# Nanobody substitutions against an Actinomycetes carrier domain-containing protein

Target, a carrier domain-containing protein from Actinomycetes: MPDVMSELRPLVARVARRPVEDITPDSRFSGLGSWGSLAAMRLLAAIEQTYGVQLDLRTYMKVETVGELAGQLSRHVAAGPDPYLAETPARTPNPR

Starting nanobody binder, numbered sequentially along the chain: EVQLVESGGGLVQAGGSLRLSCVASGIDSELIASAWYRQPPGNERDWVATILNSRQRYADSVKGRFTVSRDNAKNTLYLQMNSLEPEDTATYYCWDVLDNIWGQGTLVTVSS

In silico complex, binder last:
């Protein structure tokens, strides 16, 4: 299985509208140019949908680098899904 | 702008199989994180499957029967549905997770 960092890079690149090559573990979200609250929330939604997890919003919003986020997410993946969340459907946005 | 178009739905007998396709087109149409949802008649949309790279997740009701996959060269998302049951009857939608774009849906009817 690819590691979490390799999965995060294309997600972050797409949300930041940057080439994937610009995204490294040391990349700071504040340094990506187009990163704001909307971008952060879009990435959070994609992470929660993809991994079937719910991240603590306060902790997520305080993360400074892509590598730190990968570390936070790796702990969720390594610990396995929360039994109470493992059967929860992914968030369903309203159509349009 | 990305457009998603589903196809492959139809009428099939219980126990049968169908493969749905979702073609993404438009500027910046690369699918990175994608999902399938379904809406049974008279009900809300239910999550079916999600794919990111090689990571796949499935709703419990379809595990072992459905497989999501992606062909990056064709920018196409697939849902292989095997051992279909009448409860799988629904309109199936693909979803671009990052851009929050939905397709128009393709109807699958499973008869007993």
């Amino acid at each position: 299985m690819p590691d979490v960092m390799s999965e995060l890079r294309p997600l972050v690149a797409r949300v930041a509208r940057r080439p994937v090559e610009d995204i490294t573990p040391d990349s700071r979200f504040s340094g990506l140019g187009s990163w704001g609250s909307l971008a952060a929330m879009r990435l959070l939604a994609a992470i929660e949908q993809t991994y079937g997890v719910q991240l603590d919003l306060r902790t997520y919003m305080k993360v400074e680098t892509v590598g730190e986020l990968a570390g936070q997410l790796s702990r969720h993946v390594a610990a396995g899904p929360d039994p109470y969340l493992a059967e929860t459907p992914a968030r369903t946005p309203n159509p349009r | 702008e990305v457009q998603l178009v589903e196809s492959g739905g139809g009428l099939v007998q219980a126990g049968g199989s169908l493969r749905l396709s979702c073609v993404a087109s438009g500027i910046d149409s690369e699918l990175i994180a994608s999902a399938w949802y379904r809406q049974p008649p008279g009900n809300e949309r239910d999550w079916v499957a999600t794919i990111l790279n090689s990571r796949q997740r499935y709703a419990d009701s379809v595990k072992g029967r459905f497989t999501v996959s992606r062909d990056n060269a064709k920018n196409t998302l697939y849902l292989q549905m095997n051992s279909l049951e009448p409860e799988d009857t629904a309109t199936y939608y693909c979803w671009d997770v990052l851009d929050n774009i939905w397709g128009q849906g393709t109807l699958v009817t499973v008869s007993s």

All structures and binding outcomes here are computational predictions, and none has been measured.

## Round 1

Problem: What happens to binding in the binder's I32L variant?

Solution: It is predicted to go up, and I32L is carried forward into the current lead. At this CDR1 position, isoleucine and leucine both rest against target P10, L11 and R14. Leucine branches farther from the backbone and may fit this helical patch more comfortably. Elsewhere, binder W47 gains contact with target A86, while binder W102 loses target P93.

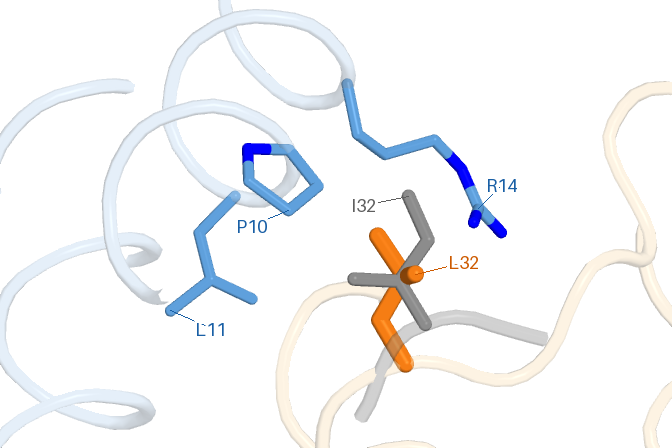
I32L beside target P10, L11 and R14, with the old side chain gray, the new one orange and target residues blue. Only one of the repeated predictions is pictured each time, with dashes for its possible hydrogen bonds; only those that persist from model to model count as bonds in the text.

## Round 2

Problem: Should A33Y be considered a downgrade from the current lead?

Solution: Yes, a large predicted downgrade, so alanine stays. Binder A33 in CDR1 only grazes target L11, A46 and T50. With tyrosine, the binder cannot be placed reliably, suggesting that the ring is too big for the space.

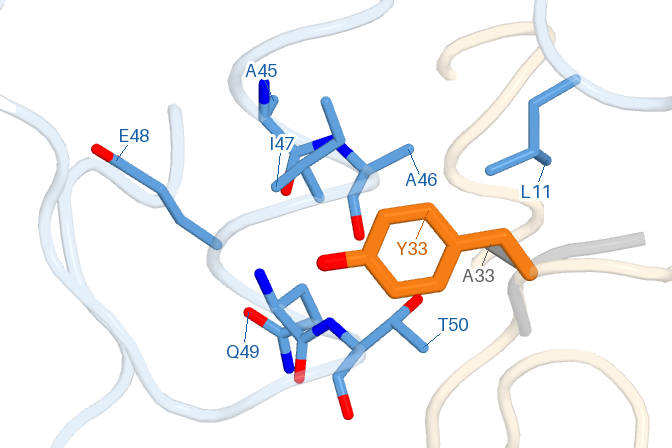
A33Y laid onto the earlier design's pose, near target L11, A46, Q49 and T50.

## Round 3

Problem: Does R55L favour binding or disfavour it?

Solution: It strongly disfavours predicted binding and is dropped. Binder R55 in CDR2 forms a salt bridge with target E7 and lies against target T50 and Y51. Leucine cannot pair with that negative charge, which may explain why no dependable complex emerges.

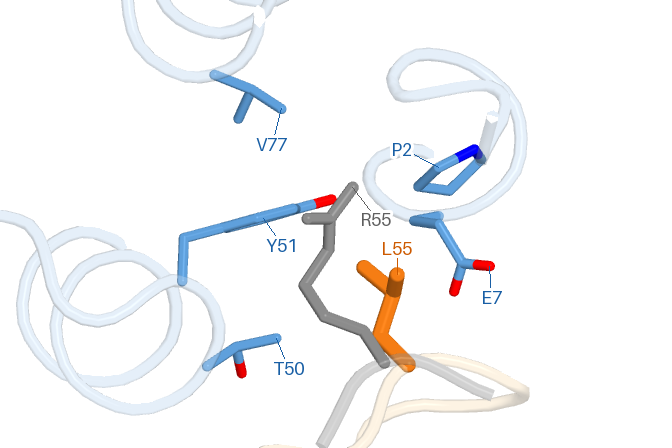
R55L near target E7, T50 and Y51.

## Round 4

Problem: Is it correct to say that S29A outperforms the current lead?

Solution: No, predicted performance is on par, and serine stays. Binder S29 in CDR1 merely brushes target R14, and alanine makes no lasting contact. The hydroxyl appears to contribute little.

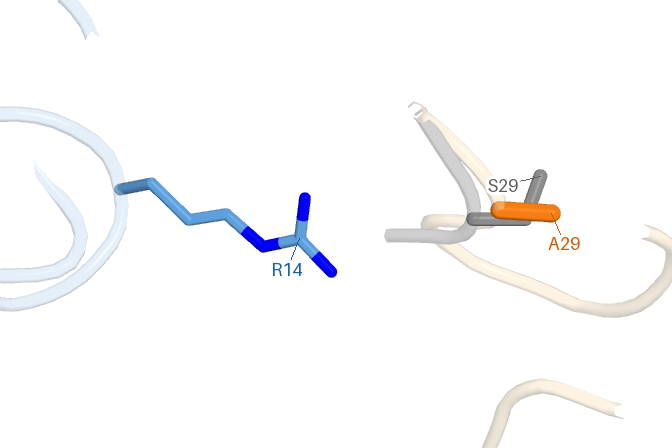
S29A with target R14.

## Round 5

Problem: Consider N53G. Does it raise, lower or preserve binding?

Solution: It raises predicted binding and joins the current lead. Binder N53 in CDR2 hardly reaches target E7, and glycine has no consistent partner. Elsewhere, binder L98 gains target V15 and binder W102 regains target P93. The local contacts do not explain the gain, though glycine's backbone freedom might help the loop settle.

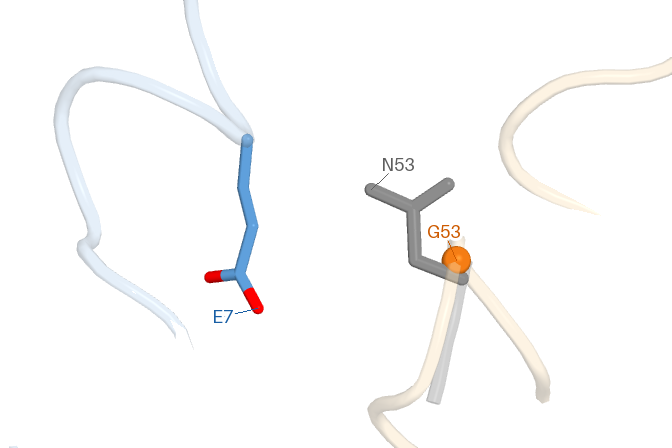
N53G with target E7.

## Round 6

Problem: What happens to binding in the binder's T50V variant?

Solution: It is predicted to fall sharply, so threonine stays. Binder T50 in CDR2 sits against target Q49 and hydrogen-bonds to it, whereas the valine variant has no reliable placement. Valine has nearly the same shape but carries a methyl in place of the hydroxyl, which points to the hydrogen bond as important.

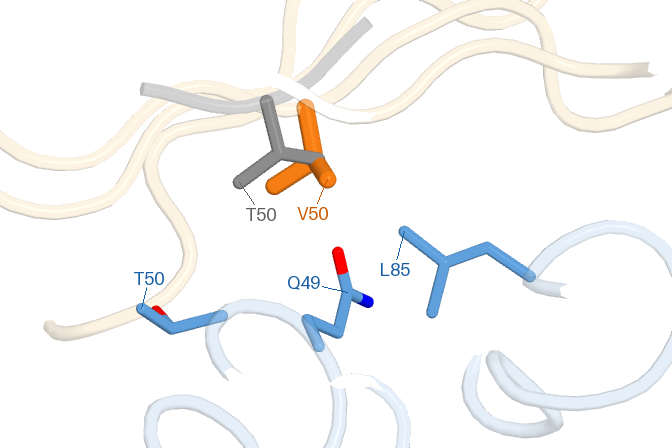
Binder T50V near target Q49, T50 and L85.

## Round 7

Problem: Should L32S count as a downgrade from the current lead?

Solution: Yes, the computed drop is large, and leucine stays. Binder L32 covers target P10, L11 and R14, while serine only skims the last two. A small polar side chain probably leaves too much nonpolar surface uncovered.

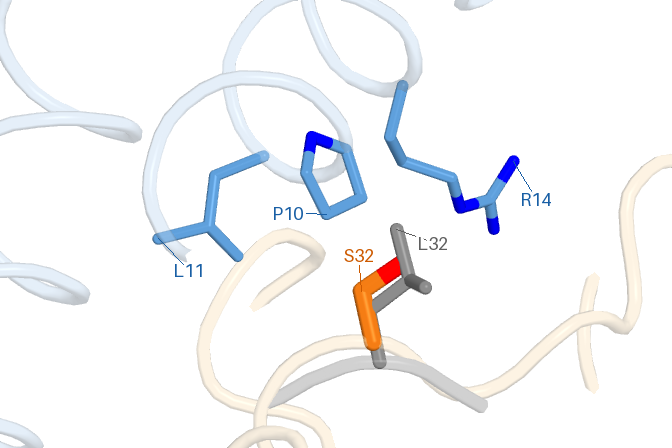
L32S beside target P10, L11 and R14.

## Round 8

Problem: Does L32I favour binding or disfavour it?

Solution: It disfavours modelled binding and is not kept. Isoleucine still meets target P10, L11 and R14, but binder Y37 loses its hydrogen bond to target Q49, and binder V97 and L98 lose target A45 and V15, respectively. This reversal agrees with Round 1 and suggests that branching here affects how the wider interface sits.

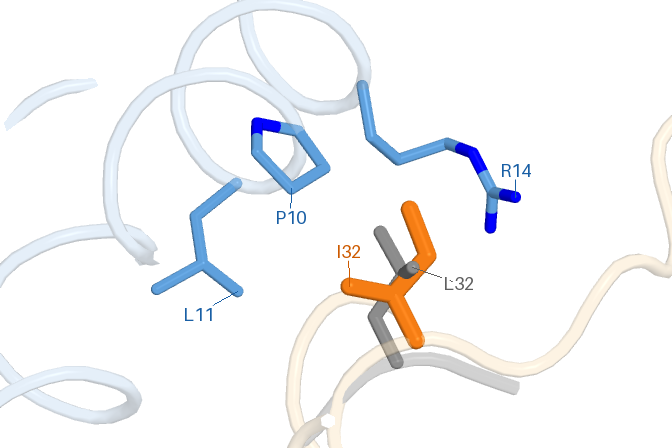
L32I beside target P10, L11 and R14.

## Round 9

Problem: Is it correct to say that R57Q outperforms the current lead?

Solution: No, it is predicted to underperform by a wide margin, so arginine stays. Binder R57 in CDR2 hydrogen-bonds to the backbone of target Q49 and T50 and lies along target Y51 and G52. Glutamine yields no trustworthy complex. Being shorter and neutral, it probably serves the backbone carbonyls at this helix end less well.

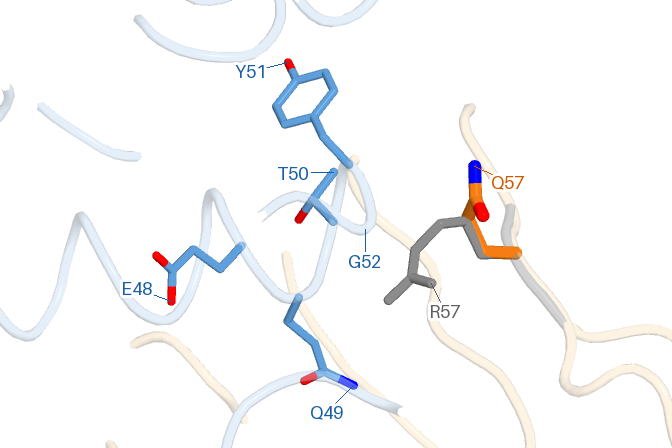
R57Q laid onto the earlier design's pose, near target Q49, T50, Y51 and G52.

## Round 10

Problem: Consider D28E. Does it raise, lower or preserve binding?

Solution: It lowers predicted binding and is set aside. Either acidic side chain at this CDR1 position makes only glancing contact with target R14. Binder Y37 gains target T92 and binder V97 loses target A45, but these shifts do not clearly explain the decline.

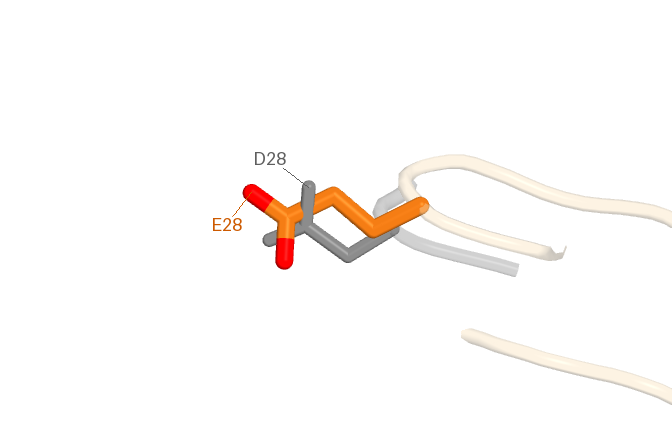
D28E, with no target residue close enough to be drawn.

## Round 11

Problem: What happens to binding in the L98D variant?

Solution: It is expected to drop steeply, so leucine stays. Binder L98 in CDR3 nestles among target L11, R14, V15 and A46, with a backbone hydrogen bond to target R42. Aspartate leaves the binding arrangement uncertain. Despite the nearby arginines, burying a charge in this largely nonpolar site is probably costly.

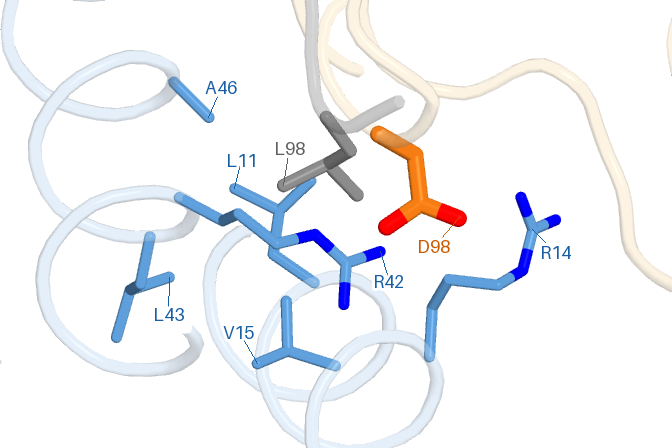
L98D laid onto the earlier design's pose, near target L11, R14, V15, R42 and A46.

## Round 12

Problem: Should N100E be considered a downgrade from the current lead?

Solution: Yes, a severe one by prediction, and it is discarded. Binder N100 in CDR3 lightly touches target P93, N94 and R96, while the glutamate variant finds no convincing placement. Such marginal contacts do not explain so large a loss.

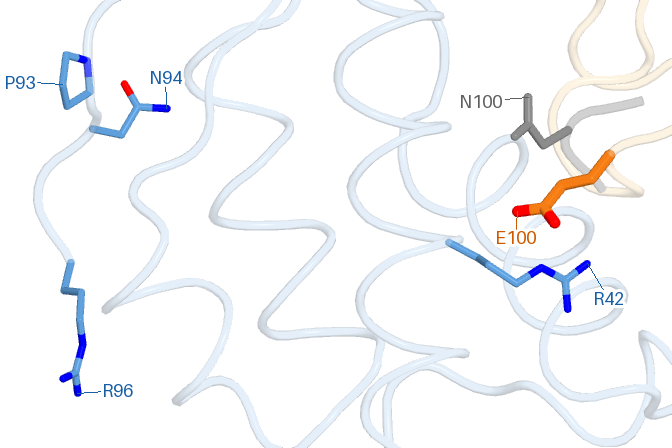
N100E near target R42, P93, N94 and R96.

## Round 13

Problem: Does T50G in the binder favour binding or disfavour it?

Solution: It heavily disfavours computed binding and is dropped. Glycine removes the side chain that touches and hydrogen-bonds to target Q49, and no reliable complex results. Glycine and valine both lack the hydroxyl, strengthening the case that it matters.

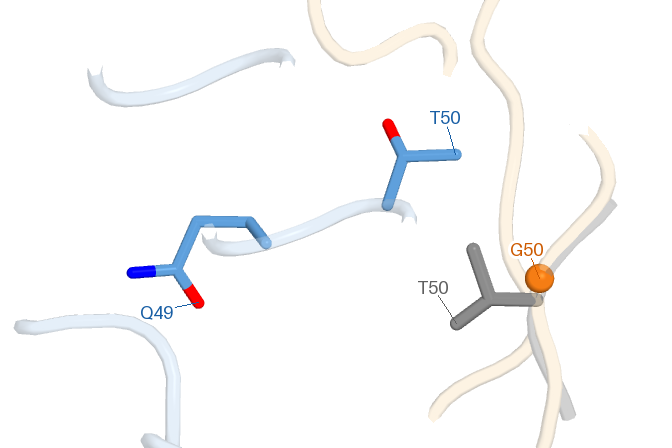
Binder T50G beside target Q49 and T50.

## Round 14

Problem: Is it correct to say that R55G outperforms the current lead?

Solution: No, it is predicted to fall far short, so arginine stays. Glycine can supply neither the salt bridge to target E7 nor the packing against target T50 and Y51, and the binder's position becomes uncertain. Together with R55L, this suggests a need for a long, positively charged side chain.

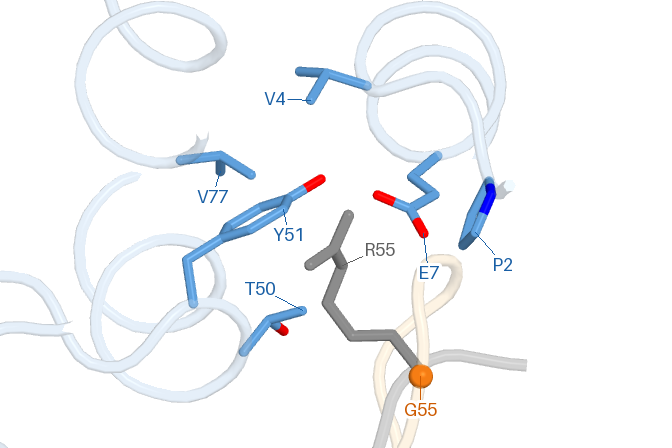
R55G laid onto the earlier design's pose, near target E7, T50 and Y51.

## Round 15

Problem: Consider L98Y. Does it raise, lower or preserve binding?

Solution: It greatly lowers predicted binding and is not kept. Tyrosine retains leucine's target partners, including the backbone hydrogen bond to R42. However, binder L32 loses target P10 and L11, and binder L52 also loses L11. The larger ring may push these leucines off the target, a cost apparently not repaid by new contacts with target Q49, A90 and R91.

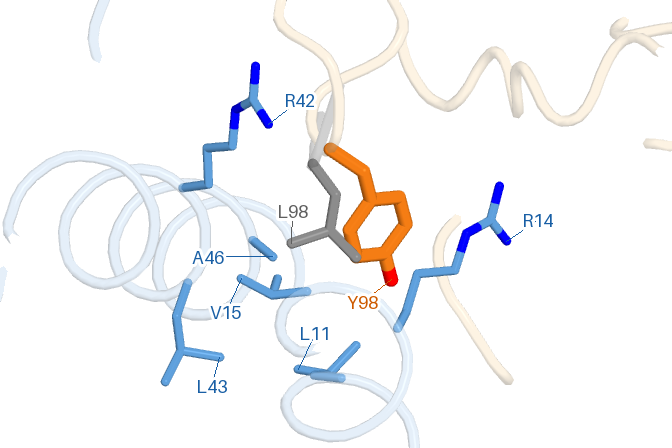
L98Y among target L11, R14, V15, R42 and A46.

## Round 16

Problem: What happens to binding in the A33L variant?

Solution: It is predicted to go up, and A33L joins the current lead. Leucine packs against target L11, A46 and T50, which alanine scarcely reaches. It seems to fill a gap too small for tyrosine. The gain comes even though binder Y37 loses its hydrogen bond to target Q49, and binder W95 and V97 lose packing against target Q49 and A45, respectively.

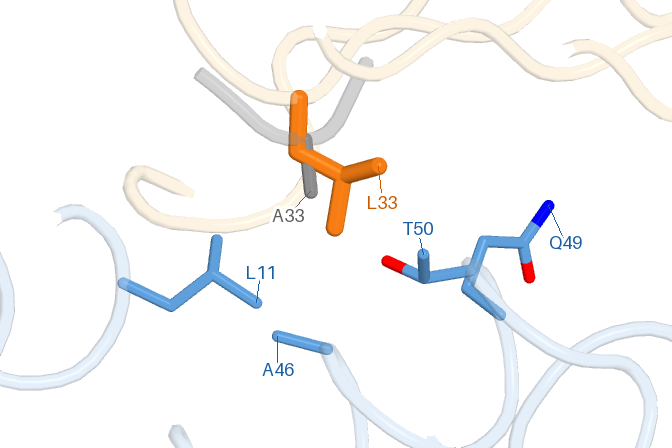
A33L among target L11, A46, Q49 and T50.

## What this target wants from a binder

The best design overall carries I32L, A33L and N53G: EVQLVESGGGLVQAGGSLRLSCVASGIDSELLLSAWYRQPPGNERDWVATILGSRQRYADSVKGRFTVSRDNAKNTLYLQMNSLEPEDTATYYCWDVLDNIWGQGTLVTVSS

Its interface is modelled with confidence, and it is predicted to bind far better than the starting design.

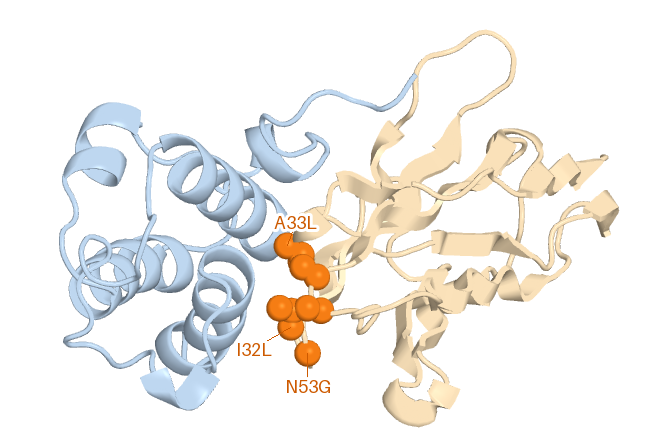
The whole final complex, with the target pale blue, the binder pale orange and side chains that differ from the start as orange spheres.

The predictions favour leucines at binder positions 32, 33 and 98, gathered around target L11 and the neighbouring helical surface. They also favour three polar anchors: binder T50 for its hydrogen bond to target Q49, binder R55 for its salt bridge to target E7, and binder R57 for the backbone of target Q49 and T50. Glycine is preferred to asparagine at binder position 53, for reasons that remain unclear.

In the binder, the predictions argue against tyrosine at 33 or 98, serine or isoleucine at 32, aspartate at 98, glutamate at 28 or 100, and removing the hydroxyl or positive charges of the anchors.